The binder covers an exposed β-strand of a bacterial RimM N-terminal domain-containing protein, together with the loops beside it. This surface mixes charged side chains, accessible backbone and a small aromatic patch. The binder is a 125-residue nanobody, and both chains are numbered sequentially rather than by an antibody scheme.

Target sequence: MSLISIGIVQKPHGVRGELKIFPKTDFIKERFKKGQVVQFQLNGKTTELVIETTRMHKGSVLIKFEGLNSLNDVEFFHKGELFVPRDEMHELPRR

Starting design: DVQLVESGGGLVNPGGSLRLSCAASGRTSRGTYLGWFRQAPGKEREFVVAISRSGITDDAVSLEGRFTISRDNAKNTVYLQINSLRPEDTAVYYCASLRPNVGDGPYSEGYVDYWGQGTLVTVSS

Structure prediction before any mutation:
Amino acid sequence: MSLISIGIVQKPHGVRGELKIFPKTDFIKERFKKGQVVQFQLNGKTTELVIETTRMHKGSVLIKFEGLNSLNDVEFFHKGELFVPRDEMHELPRR
Amino acid sequence: DVQLVESGGGLVNPGGSLRLSCAASGRTSRGTYLGWFRQAPGKEREFVVAISRSGITDDAVSLEGRFTISRDNAKNTVYLQINSLRPEDTAVYYCASLRPNVGDGPYSEGYVDYWGQGTLVTVSS
């Protein structure tokens, strides 16, 4: 199954586990919705994460993942990349 | 709340195999990992292996690949296949629900939200 990059983690935002994301997709609302399952890749390790909340803040995408609730939980995420499986709903139809 | 019920423990000869099961009930989020810890007599409980809902695994390096985890999402059940059993594998095996471990270190008990009651595996000589 092929993967599509949807963003890169830039830095923590605040102390409650939110992360500022540089998006790598035009489908921001669809790809960063609550409940989206992502594969997070950093330093050769792949971890499955699920988006708990997403919001816009001063033109940036802020994401919080389920189970990661503090700055300590997310402080080393910098440069990690978020992937999703390629799916039919996000491919352009021929017509 | 989540309830975790292990089964499959017992007495085995060295070199033998066992398959442990853990049935999860109650609400589990999609981001929850399921996995196994074990506690040998006189030792601290140690991480064995975990698996995500989609099948991404995180294994303790010291176990030399003798432990294989699998997950049946339809039954909300995880299985631990233990092969080439040795006397030092004698322990109580605990099923656990786990938050994701993104960091460089191994899983520890600090990631556990819920524990099972444990099932005893005894490897005789």

All structures and effects on binding come from scoring computationally predicted interfaces, not from measurement. Each variant is compared with the parent sequence, the best design up to that point.

The first variant combines R30H in CDR1 with R53K and S54N in CDR2. Arg30 rests on the target's Val50, Arg53 grazes its Glu48, and Ser54 hydrogen-bonds to that glutamate through both backbone and side chain. The variant scores far below the parent sequence. No reliable binding mode emerges, so the loss cannot be assigned to any one substitution.

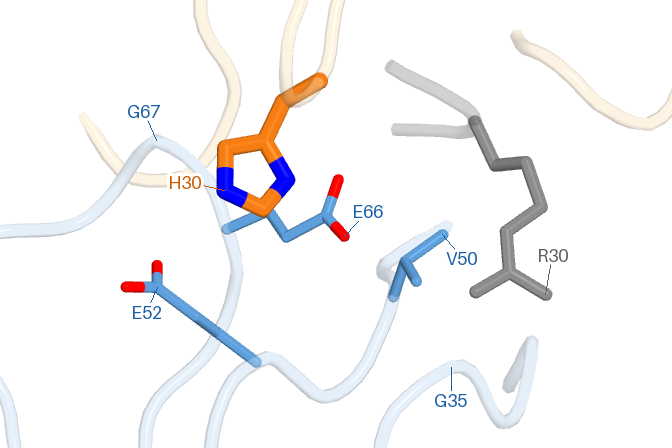
R30H overlaid on the parent's pose near target Val50 and Glu66, with the old side chain in gray, the new one in orange and target residues in blue. Here and below, any dashes link polar atoms that lie close in one sampled model; the text counts only contacts that most of the models share.

G31D and P100R alter a CDR1 glycine whose backbone bonds to the target's Glu66 and a CDR3 proline lying against its Leu49. Together they are expected to reduce affinity sharply. The complex has no dependable pose. Aspartate may be repelled by Glu66, and arginine may fit poorly where a compact ring meets a hydrophobic residue.

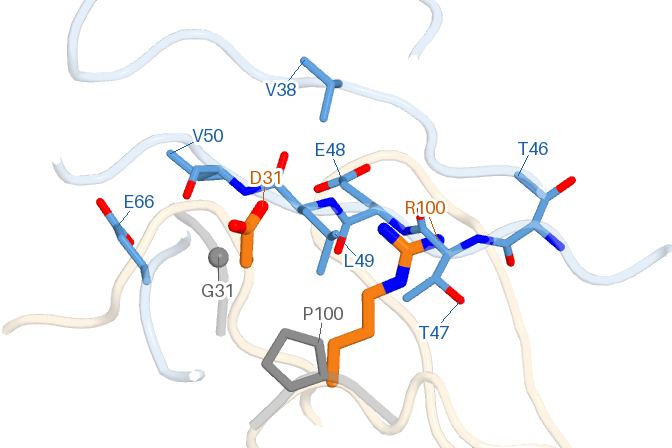
G31D and P100R overlaid on the parent's pose, with target Glu48, Leu49, Val50 and Glu66.

S54K, on its own, replaces the serine bonded to the target's Glu48. The score is essentially unchanged. Lysine keeps the backbone bond, packs against target Val37 and Glu48, and forms a salt bridge with Glu88. These gains may be offset by the loss of the serine hydroxyl's bond and of the link from binder Gly31 to target Glu66.

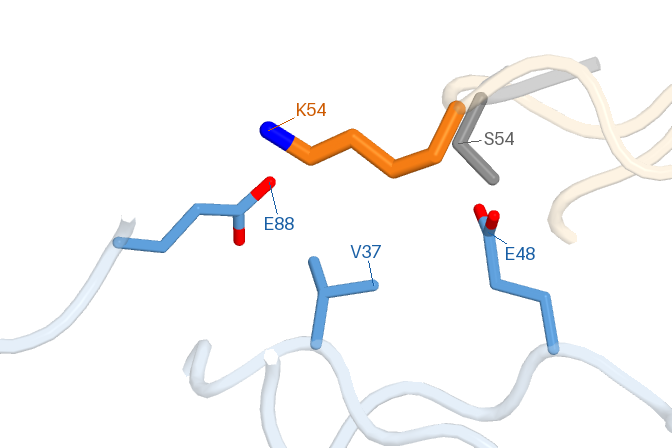
S54K with target Val37, Glu48 and Glu88.

In CDR3, V102I enlarges a side chain nestled among the target's Phe40, Thr47 and Phe77. This variant scores below the parent sequence. Isoleucine additionally reaches target Leu49, but binder Gly31 loses its bond to Glu66 and binder Asp58 its salt bridge to Lys45. The extra methylene may shift the nanobody enough to strain contacts elsewhere.

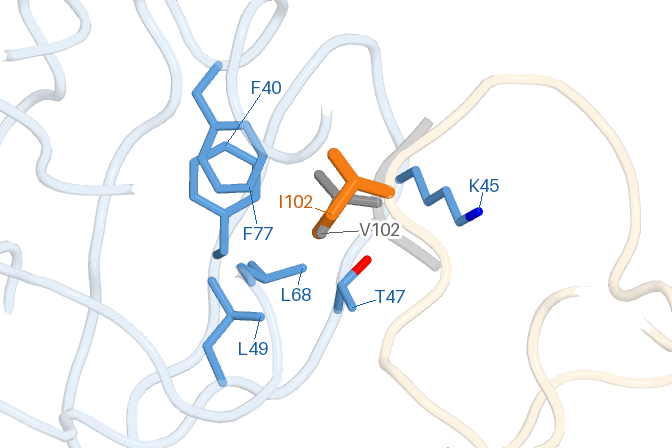
V102I among target Phe40, Thr47, Leu49 and Phe77.

D104P changes a CDR3 aspartate that only brushes the target's Asn43. The substitution is expected to enhance affinity and is carried forward. Proline packs against target Phe76, although the bridge from binder Asp58 to target Lys45 disappears. A nonpolar ring probably suits this aromatic surface better than a carboxylate, and it may also stiffen the loop.

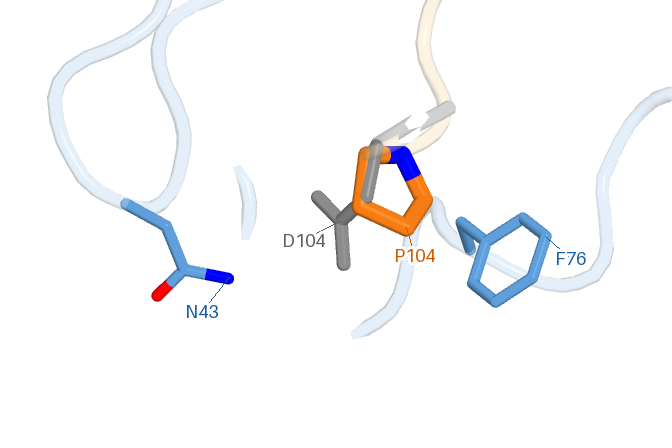
D104P with target Asn43 and Phe76.

R53L is paired with S108T. In the current parent, Arg53 bonds to the target's Glu48 through its backbone, while Ser108 in CDR3 makes no lasting contact. The pair scores above the parent sequence, and both substitutions are retained. Leu53 keeps the same backbone bond and Thr108 stays clear of the target, so the contacts do not explain the gain.

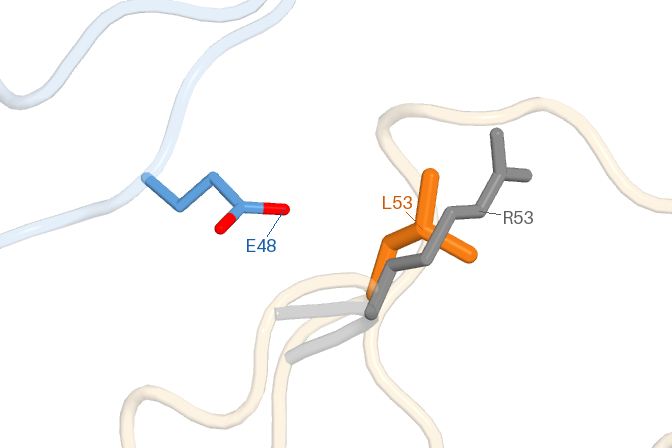
R53L beside target Glu48.

D113Y replaces a CDR3 aspartate with no stable contact on the target. Reduced affinity is expected. Tyrosine just reaches target Gly67, and binder Asp58 regains its bridge to Lys45, neither of which accounts for the decline.

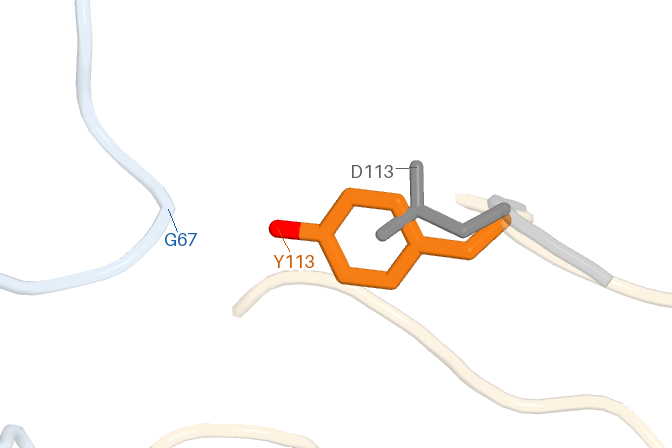
D113Y near target Gly67.

R30L, L53Y and R99S span all three CDRs. Arg30 lies on the target's Val50, the Leu53 backbone bonds to its Glu48, and Arg99 packs against its Gly67. The combination scores below the parent sequence. Leu30 and Tyr53 preserve their predecessors' contacts, whereas the short Ser99 hardly reaches Gly67. That lost packing, or the removal of two arginines facing an acidic surface, could be responsible.

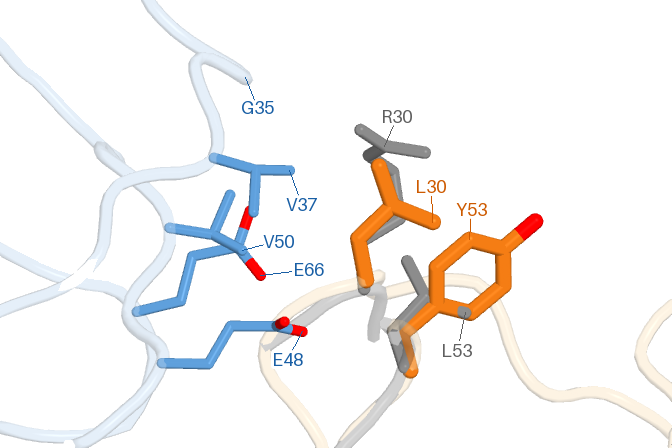
R30L and L53Y with target Val37, Glu48, Val50 and Glu66.

Another variant joins T28I and S54R with D113Y. Neither Thr28 in CDR1 nor Asp113 steadily touches the target, while Ser54 hydrogen-bonds to its Glu48. This set is expected to enhance affinity and becomes the parent sequence. Arg54 keeps the backbone bond, packs on target Val37 and Glu48, and forms a salt bridge with Glu88. Ile28 makes no firm contact, and Tyr113 skims target Gly67. Binder Asp58 recovers its bridge to Lys45, while binder Ile56 leaves target Gln39. Arg54 is a plausible contributor, but it is not isolated, and lysine made similar contacts without benefit.

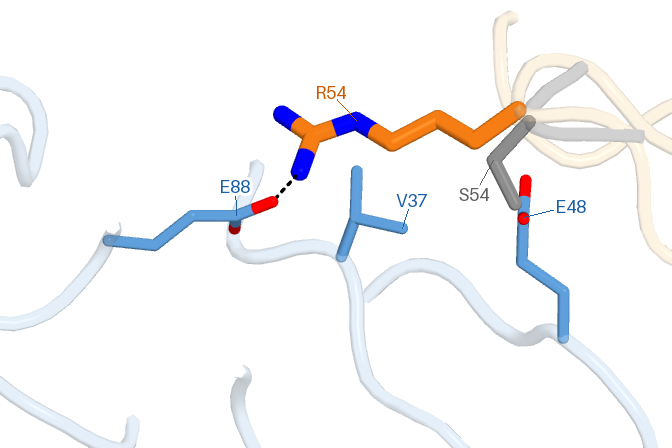
S54R with target Val37, Glu48 and Glu88.

G55Y and G103R put large side chains on two glycines. Gly55 in CDR2 lightly touches the target's Glu48, and Gly103 in CDR3 makes a backbone hydrogen bond to its Lys45. The score falls far below that of the parent sequence. No trustworthy pose is obtained; either site may lack room for a side chain or depend on the backbone freedom of glycine.

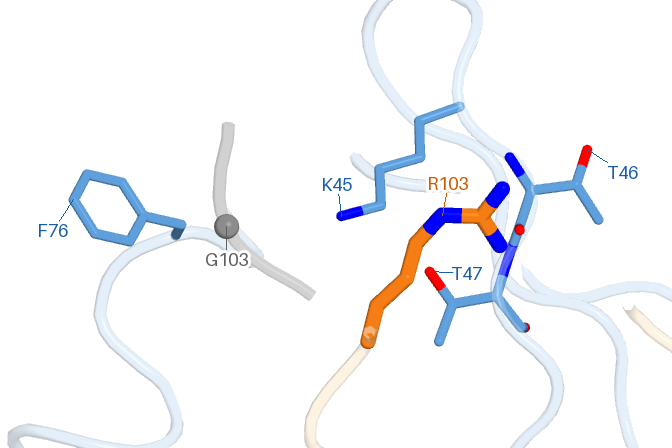
G103R overlaid on the parent's pose, with target Lys45, Thr46, Thr47 and Phe76.

Y33W accompanies V102R. Tyr33 in CDR1 hydrogen-bonds to the backbone of the target's Glu48, and Val102 sits against its Phe40 and Phe77. A large reduction in affinity is expected. Trp33 keeps the bond and packs on Glu48, but Arg102 abandons the phenylalanines to pair with target Asp73. Binder Arg99 gains a bond to the Gly67 backbone, while binder Asn101 loses its backbone bond to Lys45. The new salt bridge is probably poor compensation for vacating the hydrophobic patch, though Trp33 may share the blame.

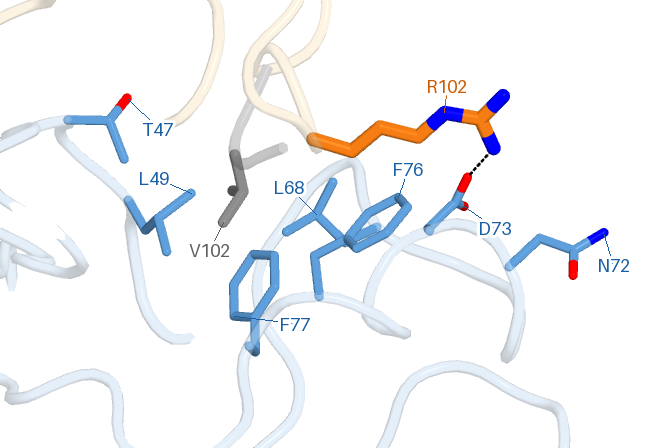
V102R with target Leu49, Asp73, Phe76 and Phe77.

R99F replaces an arginine that, in this parent, forms a salt bridge with the target's Asp73. The variant scores far below the parent sequence. Phenylalanine packs on target Leu68, binder Tyr33 gains contact with Thr47, and binder Tyr113 bonds to the Gly67 backbone. These additions apparently cannot replace a long, positive side chain beside an acidic residue, a reading consistent with the earlier variant containing R99S.

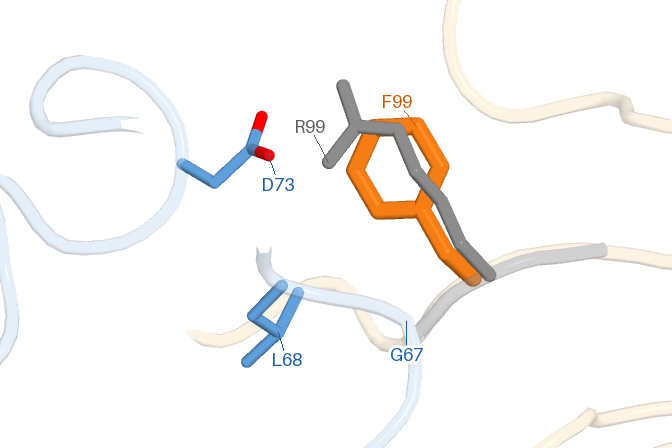
R99F with target Gly67, Leu68 and Asp73.

Y113D restores the original aspartate in place of a tyrosine that grazes the target's Gly67. The score is about level with the parent's, and Tyr113 stays. Aspartate makes no steady contact, and the bridges from binder Asp58 and Arg99 to target Lys45 and Asp73 both vanish. Particular modelled salt bridges are therefore an imperfect guide, and the value of Arg99 may lie in its charge and reach more generally. The result also suggests that the earlier gain came from Ile28, Arg54 or both.

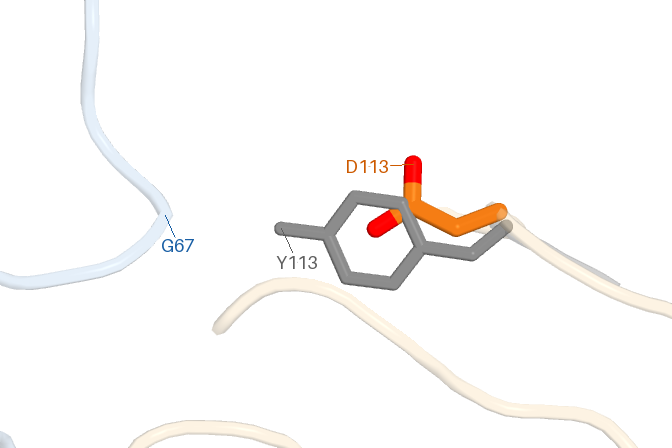
Y113D near target Gly67.

G31I and L53F change residues that bond through their backbones to the target's Glu66 and Glu48, respectively. The pair is expected to reduce affinity greatly. Phe53 keeps its bond, but Ile31 has no stable contact. Binder Ser29 also lets go of Glu66 and binder Arg99 of Asp73, although Arg54 gains a bridge to Glu48. A branched side chain at position 31 may push CDR1 away from the target.

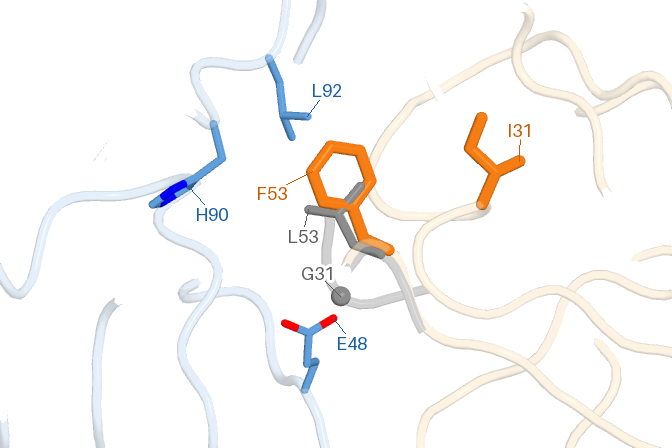
G31I and L53F with target Glu48, His90 and Leu92, the parent overlaid on the variant's pose.

G105Q adds a side chain to a CDR3 glycine in marginal contact with the target's Lys45. No appreciable change in affinity is expected, and the substitution is not adopted. Glutamine finds no steady partner, which suggests that this position lies outside the working interface.

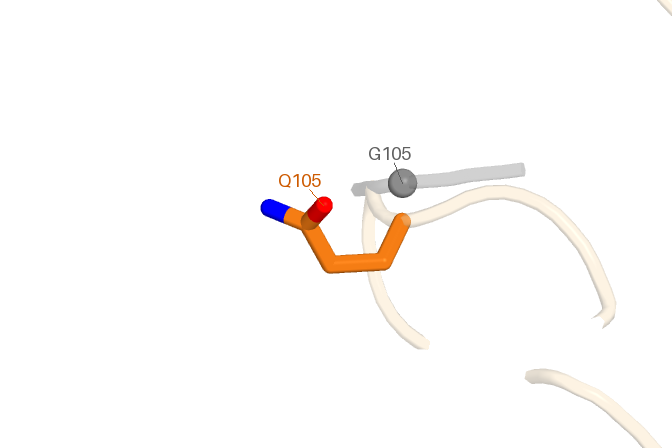
G105Q, with no target residue close enough to be drawn.

R30F replaces an arginine that now both packs on the target's Val50 and bonds through its backbone to Glu66. It scores below the parent sequence. Phenylalanine loses both interactions and only skims target Glu66 and Gly67. A flexible, positive side chain seems better suited to this acidic edge, in keeping with the variants that carried histidine or leucine here.

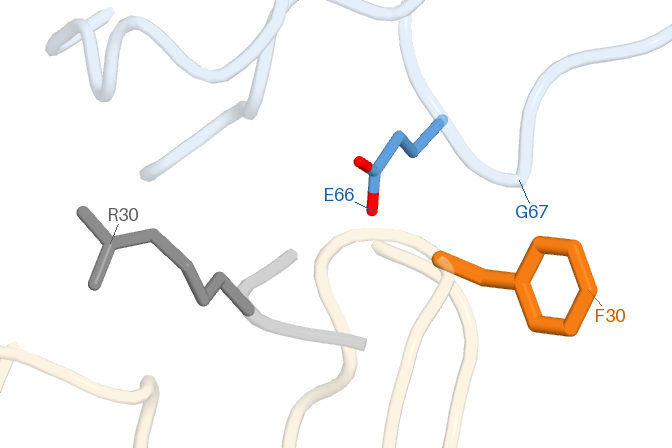
R30F with target Glu66 and Gly67, the parent overlaid on the variant's pose.

G31N is combined with I56V. The Gly31 backbone bonds to the target's Glu66, while Ile56 in CDR2 packs against its Thr46 and Glu48. This variant scores far below the parent sequence. Asn31 packs on target Val50 and Glu66 and bonds to the Glu66 backbone, and Val56 adds contact with Gln39. However, binder Ser29 and Leu53 lose their hydrogen bonds to Glu66 and Glu48. Accommodating the new residues probably disturbs the polar contacts of both loops.

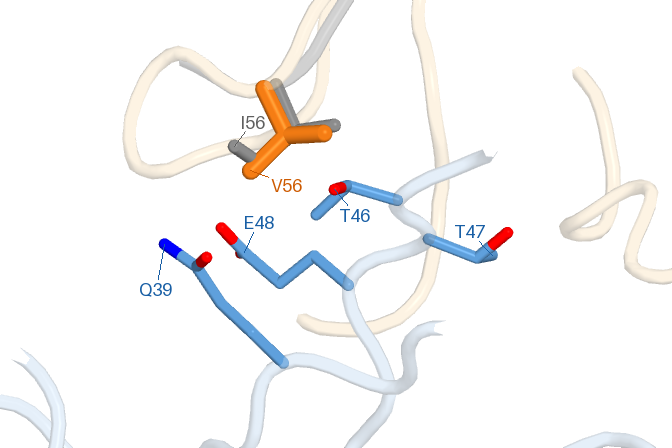
I56V with target Gln39, Thr46, Thr47 and Glu48.

P100L and N101S modify adjacent CDR3 residues, the proline lying on the target's Leu49 and the asparagine whose backbone bonds to its Lys45. Affinity is expected to drop steeply. The binding mode becomes uncertain, perhaps because these residues shape the loop that runs along the target strand.

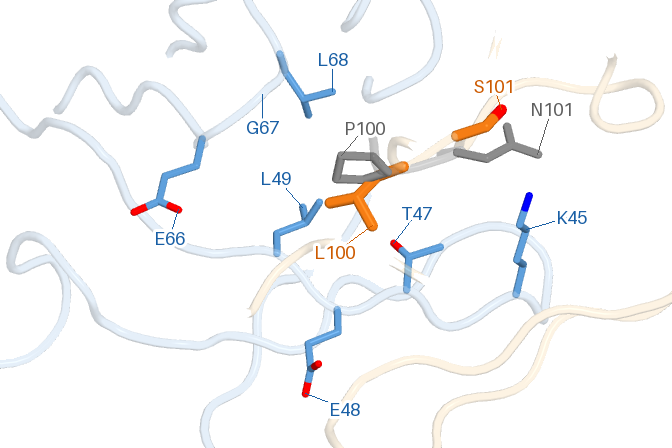
P100L and N101S with target Lys45, Thr47, Glu48 and Leu49.

The best design carries T28I, R53L, S54R, D104P, S108T and D113Y. It scores far above the starting design, and its interface is predicted with confidence.

Final design: DVQLVESGGGLVNPGGSLRLSCAASGRISRGTYLGWFRQAPGKEREFVVAISLRGITDDAVSLEGRFTISRDNAKNTVYLQINSLRPEDTAVYYCASLRPNVGPGPYTEGYVYYWGQGTLVTVSS

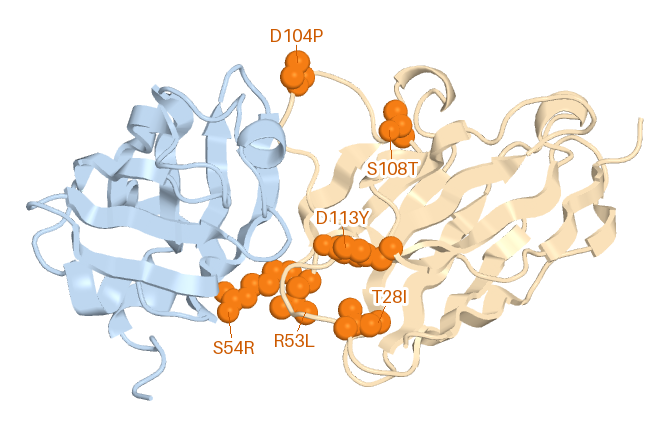
The final complex, with the target in pale blue, the binder in pale orange and the side chains that differ from the start as orange spheres.

The predictions favor a binder that holds this target through hydrogen bonds, many involving backbone. Binder Ser29, Arg30 and Gly31 engage target Glu66; Tyr33, Ser52, Leu53 and Arg54 engage Glu48; and Asn101 and Gly103 engage Lys45. Compact nonpolar residues suit the hydrophobic patch, with binder Pro100 on Leu49, Val102 on Phe40 and Phe77, and Pro104 on Phe76. Arginine is preferred at binder positions 30 and 99, near target Glu66 and Asp73, and fits at 54, where it reaches Glu88.

The predictions disfavor aromatic replacements for Arg30 or Arg99 and larger residues at position 102. Glycine is best kept at 31, 55 and 103, and proline at 100, although these were only ever changed alongside other substitutions. New contacts offer little expected benefit when they come at the cost of the hydrogen bonds that seat the loops on the target.